# Designing a minibinder for a Chloroflexota HIT domain protein

The binder covers a patch of strands and flanking loops on a HIT domain-containing protein from Chloroflexota. This surface mixes nonpolar side chains with histidines and charged residues.

Target sequence: MCNDPMFTEEGSGHPQVIARLDVSKAILNRDWQFFKGSTILVFQDHMKELHHLSTEMQHRFVDDAARMAAALEKTFPDIKLNHGLFGNTEPHLHWHMILRRETDPSPRTTIWEADFPNVPQSDEDFRSLAAEIRRNL

Starting binder, 74 residues: PPPRRSPDWRDNERYLRWFRLWWDDDLSAREFIAEALDDPDFDEEFFRRFLRFFQGVSDEEFREYMEEVREELR

Folding the sequences together gives this model.
């Protein structure tokens, strides 16, 4: 595990940051917290596509995604992760992990086929959720 | 149509500067706004999208934070 201050303290600096991983930073997606725990991995360099990375960086980024996915499953029981690399709005390479549950509206469809409410959260809510997930990395 | 010109490195440099500040995790959303308002090249729409993605700041929160920070800087 990295000895970055964000790993050794309460995620100091910014409330939605979960952790700095090997080649990415994991953050909570404030827009998608109806799917509680939904997370984005942001790649360390300004690159736009997975296939533009060197093979080594591709593998390290996928390893980060796998580690985060495991932590999310450990934190939240009975979820199905939906993974996505889209980039239509923000071109900087990032990997979505969306936590689907059987209790969702239309749980067997993509999130784009349902309308879900915005779930406002405070900075304290984010810090608490980020800390919960971080403990399982 | 003709190909777009090479990426405007000045635009990339602005993005990279704010990305680096975010990557270093030193600023809250309000502190980010205060830094951005001091930037002579400030672009509110670009910055709103940046904060929405990297900080998870909603459009409503963005308006509220902008108002609060501008008031504090008077």
């Amino acid at each position: 595990m990295c000895n970055d201050p964000m790993f050794t303290e309460e995620g100091s600096g910014h409330p939605q940051v979960i952790a700095r991983l090997d080649v990415s930073k994991a953050i909570l997606n404030r827009d998608w917290q109806f799917f509680k725990g939904s997370t984005i991995l942001v790649f360390q360099d300004h690159m736009k596509e997975l296939h533009h990375l060197s093979t080594e960086m591709q593998h390290r980024f996928v390893d980060d995604a796998a580690r985060m996915a495991a932590a999310l499953e450990k934190t939240f029981p009975d979820i199905k992760l939906n993974h996505g690399l889209f980039g239509n709005t923000e071109p900087h390479l990032h990997w979505h992990m969306i936590l689907r549950r059987e209790t969702d509206p239309s749980p067997r469809t993509t999130i784009w086929e349902a309308d879900f409410p915005n779930v406002p959260q405070s900075d304290e809510d984010f810090r608490s959720l980020a800390a919960e997930i971080r403990r399982n990395l | 149509p003709p190909p777009r010109r090479s990426p405007d490195w000045r635009d990339n440099e602005r993005y990279l500067r704010w990305f680096r500040l975010w990557w270093d995790d030193d600023l809250s959303a309000r502190e980010f706004i205060a830094e951005a308002l001091d930037d002579p090249d400030f672009d509110e729409e670009f910055f709103r999208r940046f904060l929405r993605f990297f900080q998870g700041v909603s459009d409503e929160e963005f308006r509220e934070y902008m108002e609060e920070v501008r008031e504090e800087l008077r």

All structures and outcomes here are computed predictions, untested by experiment. Each candidate is built from and compared with the incumbent, the best design so far.

## Ala29 to Ile

Q: Should changing Ala29 to Ile be avoided?

A: Not necessarily; the predicted effect is neutral. Ala29, in binder helix 2, has no steady target contact, and Ile only grazes the target's Gly13, His14 and Pro15, probably burying too little to matter. The pose shifts and binder Phe54 gains packing on target Val42, but the incumbent stays.

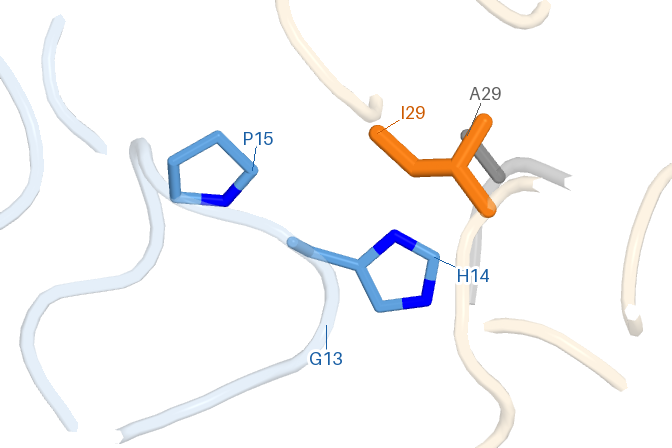
Ala29 to Ile near target Gly13, His14 and Pro15, with the old side chain gray, the new one orange and target residues blue. The close-ups each come from a single predicted structure, whose polar contacts are dashed; the text counts only contacts that most of the models share.

## Phe54 to Glu

Q: Does the Phe54 to Glu variant still hold onto the target as well as before?

A: No, it is predicted to hold on far less well. Phe54, in binder helix 3, rests against target Glu90. The candidate has no reliable pose, but trading a ring for a carboxylate beside another carboxylate plausibly replaces packing with repulsion.

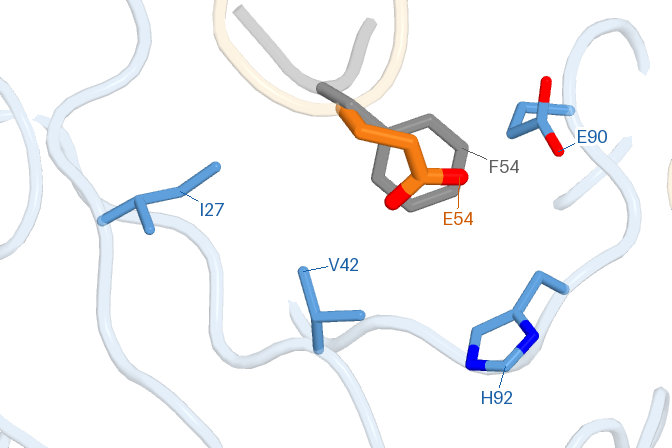
Phe54 to Glu, with target Ile27, Val42, Glu90 and His92.

## Trp23 to Glu

Q: Does changing Trp23 to Glu compromise recognition of the target?

A: Yes, predicted recognition is severely compromised. Trp23, in binder helix 1, lies against the target's Arg20, Ser24, Lys25 and Gln44, and its backbone hydrogen-bonds to Lys25. Despite those positive neighbors, Glu yields no dependable pose, suggesting that the site needs a broad nonpolar face more than an opposite charge.

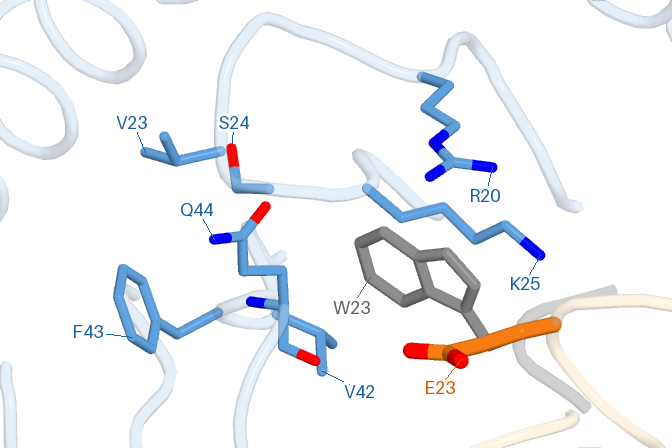
Trp23 to Glu, laid onto the earlier pose beside target Arg20, Ser24, Lys25 and Gln44.

## Phe53 to Val

Q: Should changing Phe53 to Val be avoided?

A: Yes, predicted binding drops. From binder helix 3, Phe53 reaches the target's Ile40, Glu90 and His94. The candidate cannot be placed with confidence; Val is also nonpolar, but probably too short to span these residues.

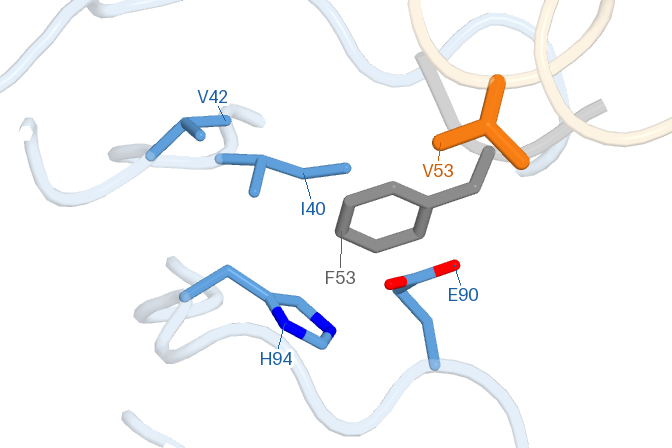
Phe53 to Val, with target Ile40, Val42, Glu90 and His94.

## Asp25 to Glu

Q: Does the Asp25 to Glu variant still hold onto the target as well as before?

A: Yes, about as well in the model, so the incumbent stays. This binder loop residue only brushes target His14 and Lys25, and Glu makes no lasting contact. In a shifted pose, binder Trp22 and the Phe54 backbone gain hydrogen bonds to target His14, while binder Gly56 loses its bond to target Gln16.

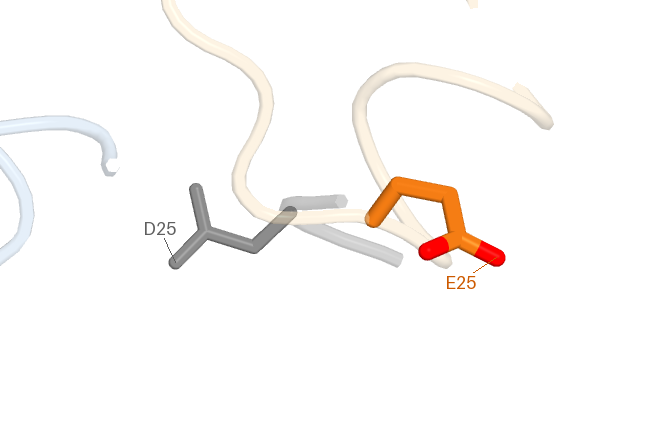
Asp25 to Glu, with the old binder laid onto the new pose and no target residue close enough to draw.

## Tyr15 to Lys

Q: Does changing Tyr15 to Lys compromise recognition of the target?

A: No, predicted recognition is essentially unaffected. Tyr15, in binder helix 1, packs against target His46 and Glu90 and hydrogen-bonds to Glu90. As the pose shifts, Lys gives up His46 but lies along Glu90 and forms a salt bridge with it, apparently a fair exchange. The incumbent keeps Tyr.

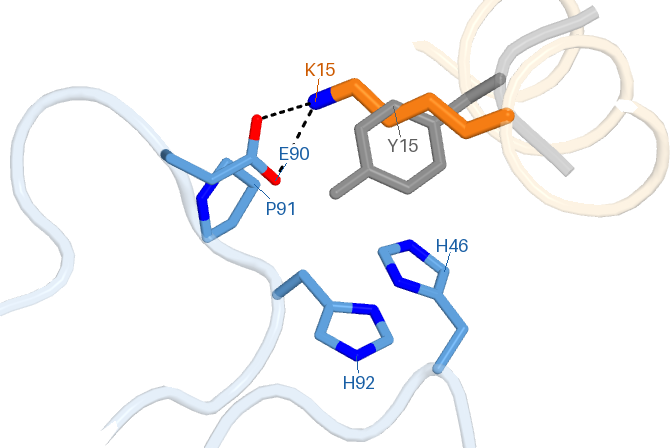
Tyr15 to Lys, with target His46, Glu90, Pro91 and His92.

## Leu16 to Tyr

Q: Should changing Leu16 to Tyr be avoided?

A: Not necessarily; it is computed to be neutral. Leu16, in binder helix 1, leans on target His46, whereas Tyr finds no steady partner. Elsewhere, binder Gln55 gains a hydrogen bond to the backbone of target Gly13. The Leu contact seems dispensable, though the incumbent retains it.

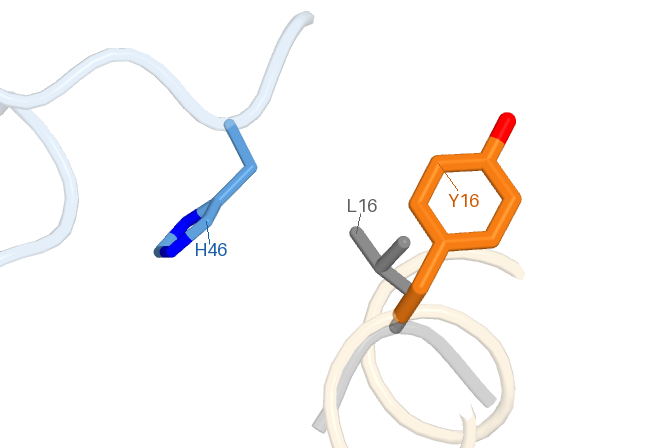
Leu16 to Tyr, with target His46.

## Trp22 to Val, Trp23 to Phe and Glu61 to Trp

Q: With Trp22 changed to Val, Trp23 to Phe and Glu61 to Trp, does the binder still hold on as well?

A: No, it is predicted to hold on less well. In binder helix 1, Val22 keeps the backbone bond to target Lys25 but loses Trp's packing on Lys25, Ile27 and Val42. Phe23 preserves the old contacts and adds target Val42 and Phe43. In helix 4, Trp61 forfeits the salt bridge to target Arg30.

The pose shifts, giving binder Asp8 and Asp25 salt bridges to target Lys48 and Lys25, respectively. However, binder Arg52 nears the like-charged target Arg30, and binder Tyr15 stops packing on target Glu90. This candidate alone cannot assign blame.

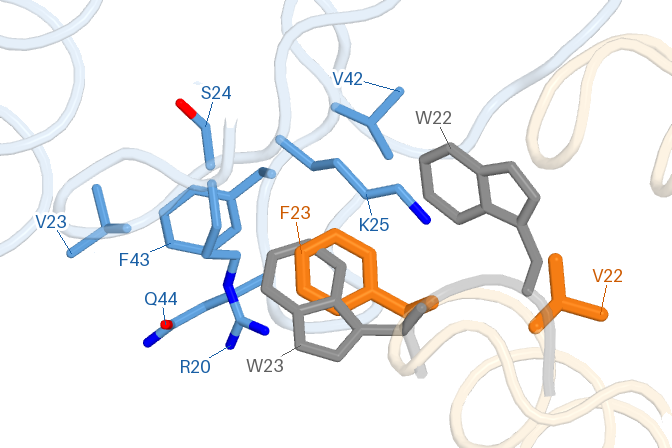
Trp23 to Phe and Trp22 to Val, with target Arg20, Lys25, Val42, Phe43 and Gln44.

## Gly56 to Ala

Q: Does changing Gly56 to Ala compromise recognition of the target?

A: No, modelled recognition is about the same, and Gly stays. This binder loop residue hydrogen-bonds through its backbone to target Gln16 and Arg30. In a shifted pose, Ala loses the Gln16 bond but packs against target Gln16, Arg30 and Phe126, so there appears to be room for a methyl group.

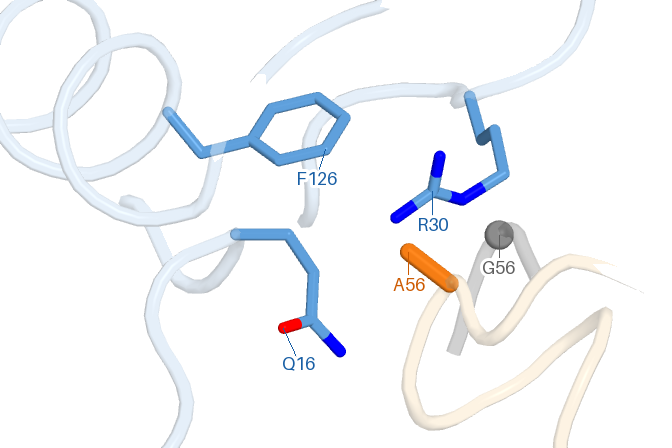
Gly56 to Ala, with target Gln16, Arg30 and Phe126.

## Trp23 to Phe

Q: Should changing Trp23 to Phe on its own be avoided?

A: No, it boosts predicted binding, and this candidate becomes the incumbent. Phe keeps the packing on target Arg20, Ser24, Lys25 and Gln44, along with the backbone bond to Lys25. The pose shifts: binder Asp26 gains a salt bridge to target Lys25, while binder Gly56 loses its bond to target Gln16.

The smaller ring may seat better while retaining the nonpolar face that Glu lacks. The earlier triple change therefore probably suffered from Val22, Trp61 or both.

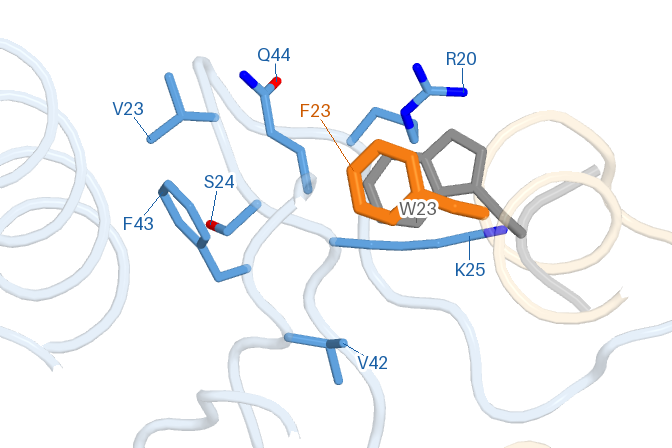
Trp23 to Phe, with target Arg20, Ser24, Lys25 and Gln44.

## Leu16 to Asn, Phe23 to Gln and Ala34 to Met

Q: With Leu16 changed to Asn, Phe23 to Gln and Ala34 to Met, does the binder still hold on as well?

A: No, its predicted hold is far weaker, with no trustworthy pose. In the incumbent, Leu16 touches target His46, Phe23 covers the patch around target Lys25, and Ala34 in helix 2 meets target Phe7. Losing the ring at 23 is a likely cause, given the Glu result, but it is not isolated.

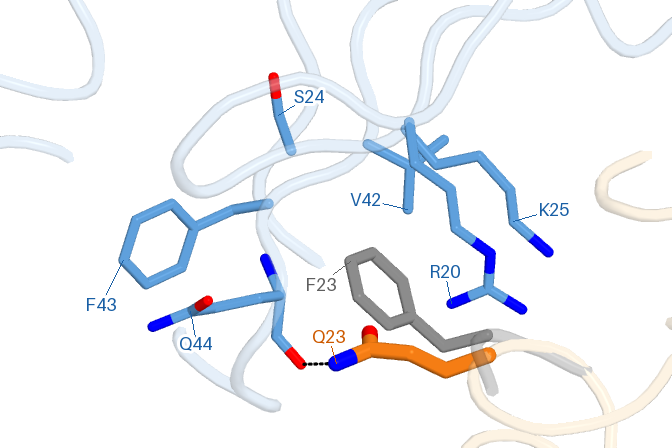
Phe23 to Gln, with target Arg20, Ser24, Lys25 and Gln44.

## Tyr15 to Gln

Q: Does changing Tyr15 to Gln compromise recognition of the target?

A: Yes, recognition is predicted to suffer greatly, and no convincing pose emerges. The incumbent's Tyr15 packs on target His46 and hydrogen-bonds to target Glu90. Gln may fall short because it has neither the ring and reach of Tyr nor the positive charge that lets Lys pair with Glu90.

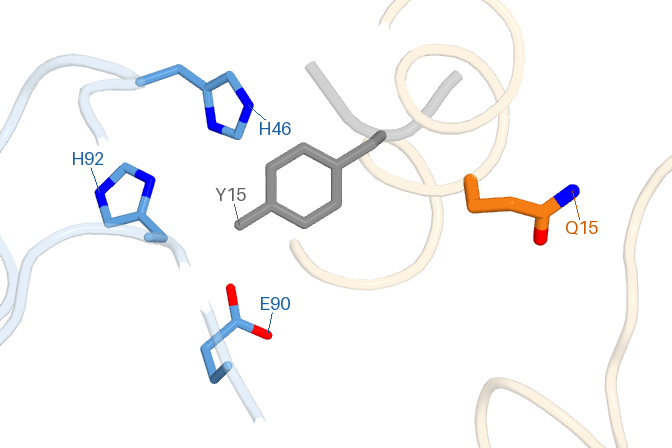
Tyr15 to Gln, laid onto the earlier pose beside target His46, Glu90 and His92.

## Phe19 to Asn

Q: Should changing Phe19 to Asn be avoided?

A: Yes, predicted binding drops sharply. Phe19, in binder helix 1, nestles against the target's Val42, Gln44 and His92. The candidate's placement is uncertain, but a short polar amide probably leaves that space unfilled.

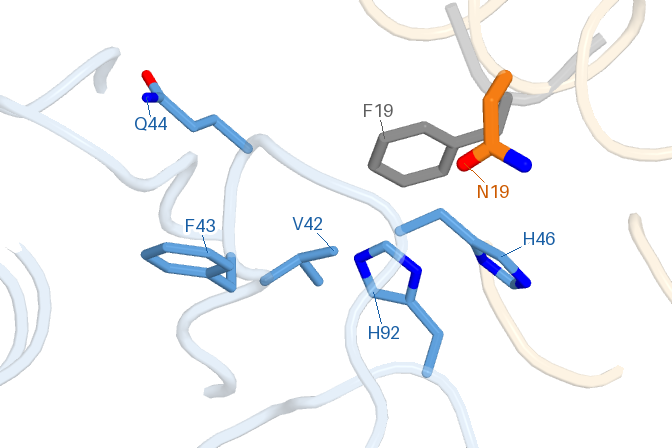
Phe19 to Asn, laid onto the earlier pose beside target Val42, Gln44 and His92.

## Leu27 to Tyr, Glu31 to Ile and Phe53 to Arg

Q: With Leu27 changed to Tyr, Glu31 to Ile and Phe53 to Arg, does the binder still hold on as well?

A: No, it is expected to hold on much less well, and no reliable pose is found. In the incumbent, loop residue Leu27 skims target Gly13 and His14, Glu31 in helix 2 rests on target Phe7, and Phe53 packs on target Glu90 and His94. Arg might pair with Glu90, yet this result and the Val one hint that the ring matters. The accompanying changes could also contribute.

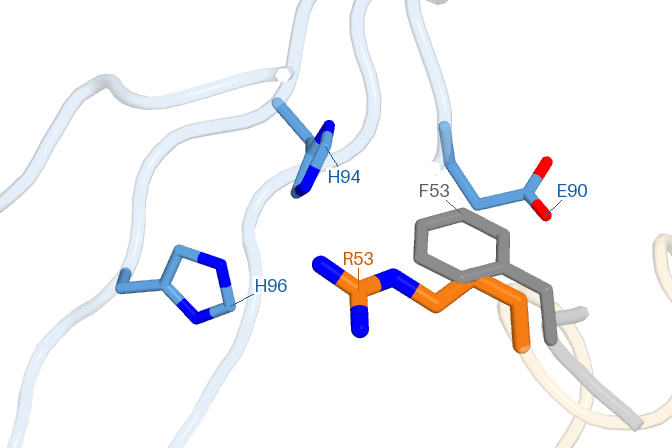
Phe53 to Arg, with target Glu90, His94 and His96.

## Pro7 to Trp, Phe54 to Tyr and Gln55 to Tyr

Q: Does changing Pro7 to Trp, Phe54 to Tyr and Gln55 to Tyr compromise recognition of the target?

A: No, predicted recognition improves, making this the new incumbent. Binder loop position 7 has no steady contact before or after. In helix 3, Tyr54 packs on target Val42, replacing Phe's packing on target Glu90 and backbone bond to target His14. Tyr55 still lies against His14 but loses Gln's hydrogen bond.

Target Arg20 gains a backbone hydrogen bond from binder Asp24 and a salt bridge with binder Asp26. Binder Phe23 loses its packing on that arginine and its bond to target Lys25. Aromatic packing may help, but no single change can take the credit.

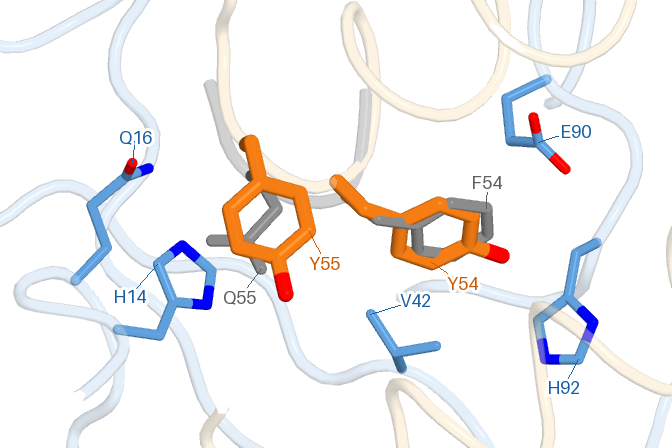
Phe54 to Tyr and Gln55 to Tyr, with target His14, Gln16, Val42 and Glu90.

## Tyr15 to Gln, Asp24 to Glu and Asp26 to Leu

Q: Should combining Tyr15 to Gln, Asp24 to Glu and Asp26 to Leu be avoided?

A: Yes, computed binding falls steeply. Gln15 loses hold of target His46 and Glu90. Glu24, in helix 1, trades a backbone bond to target Arg20 for a salt bridge. In the following loop, Leu26 abandons Asp's salt bridges to target Arg20 and Lys25, its packing on Val17 and its backbone bond with His14.

In the shifted pose, binder Phe23 regains target Arg20 and binder Asp25 pairs with target Lys25. Binder Arg10 lets go of target His46 and Pro91, and binder Arg20 loses its bond to the target's Gln44 backbone. Gln15 is already damaging alone, so the cost of Leu26 remains uncertain.

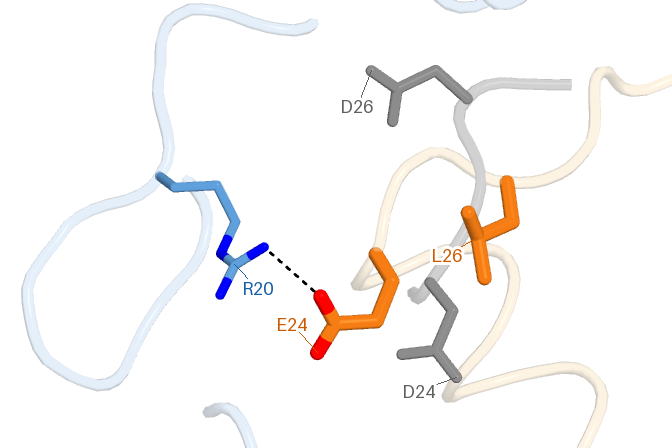
Asp26 to Leu and Asp24 to Glu near target Arg20, with the old binder laid onto the new pose.

## Arg10 to Thr

Q: Does the Arg10 to Thr variant still hold onto the target as well as before?

A: Yes, and even better in the prediction, so it becomes the incumbent. In the binder's opening loop, Thr gives up Arg's salt bridge to target Glu90. It keeps the packing on target Pro91 and the backbone bond to target His46, and adds a side-chain hydrogen bond to His46. Neighboring binder Trp9 now packs on Pro91 and bonds to the backbone of target Thr89. A compact hydroxyl side chain may let this loop settle closer.

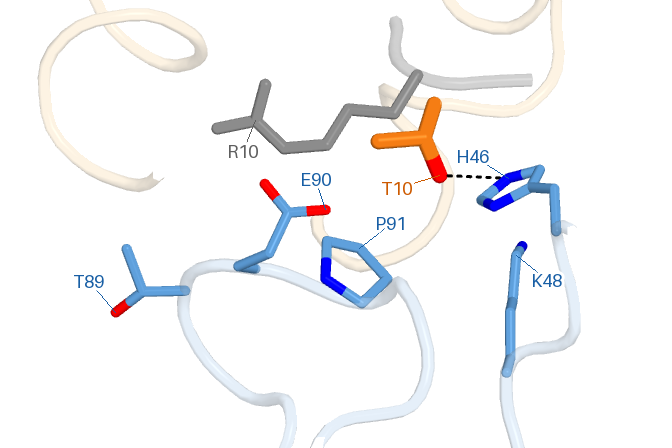
Arg10 to Thr, with target His46, Thr89, Glu90 and Pro91.

## What this target wants from a binder

The best design carries Pro7 to Trp, Arg10 to Thr, Trp23 to Phe, Phe54 to Tyr and Gln55 to Tyr. It is predicted to bind far better than the start, with a confidently modelled interface.

Final binder: PPPRRSWDWTDNERYLRWFRLWFDDDLSAREFIAEALDDPDFDEEFFRRFLRFYYGVSDEEFREYMEEVREELR

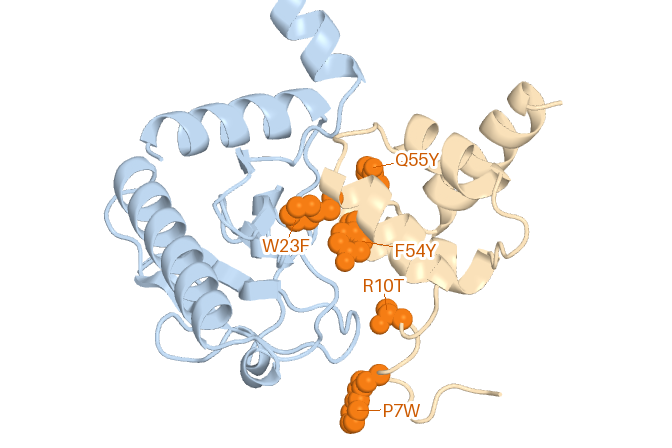
The final complex, with the target pale blue, the binder pale orange and side chains that differ from the start as orange spheres.

The predictions favor an aromatic core. Binder Phe19, Phe23 and Phe53, probably with Trp22 and Tyr54, cover the target's strands around Lys25, Ile27, Ile40, Val42 and His94. Phe is preferred to Trp at 23. Binder position 15 needs to engage target Glu90, through either Tyr or Lys.

Around that core, the models favor binder Thr10 beside target His46 and Pro91. The best design also pairs binder Asp26 with target Arg20 and Lys25, binder Asp8 and Asp11 with target Lys48, binder Arg52 with target Asp31, and binder Glu61 with target Arg30, although none of these pairs is tested alone.

Binder positions 16, 25, 29 and 56 tolerate the single changes tried, without predicted gain. The predictions argue chiefly against replacing core rings with small or polar side chains: Asn at 19, Glu at 23 or 54, Val at 53, and Gln at 15.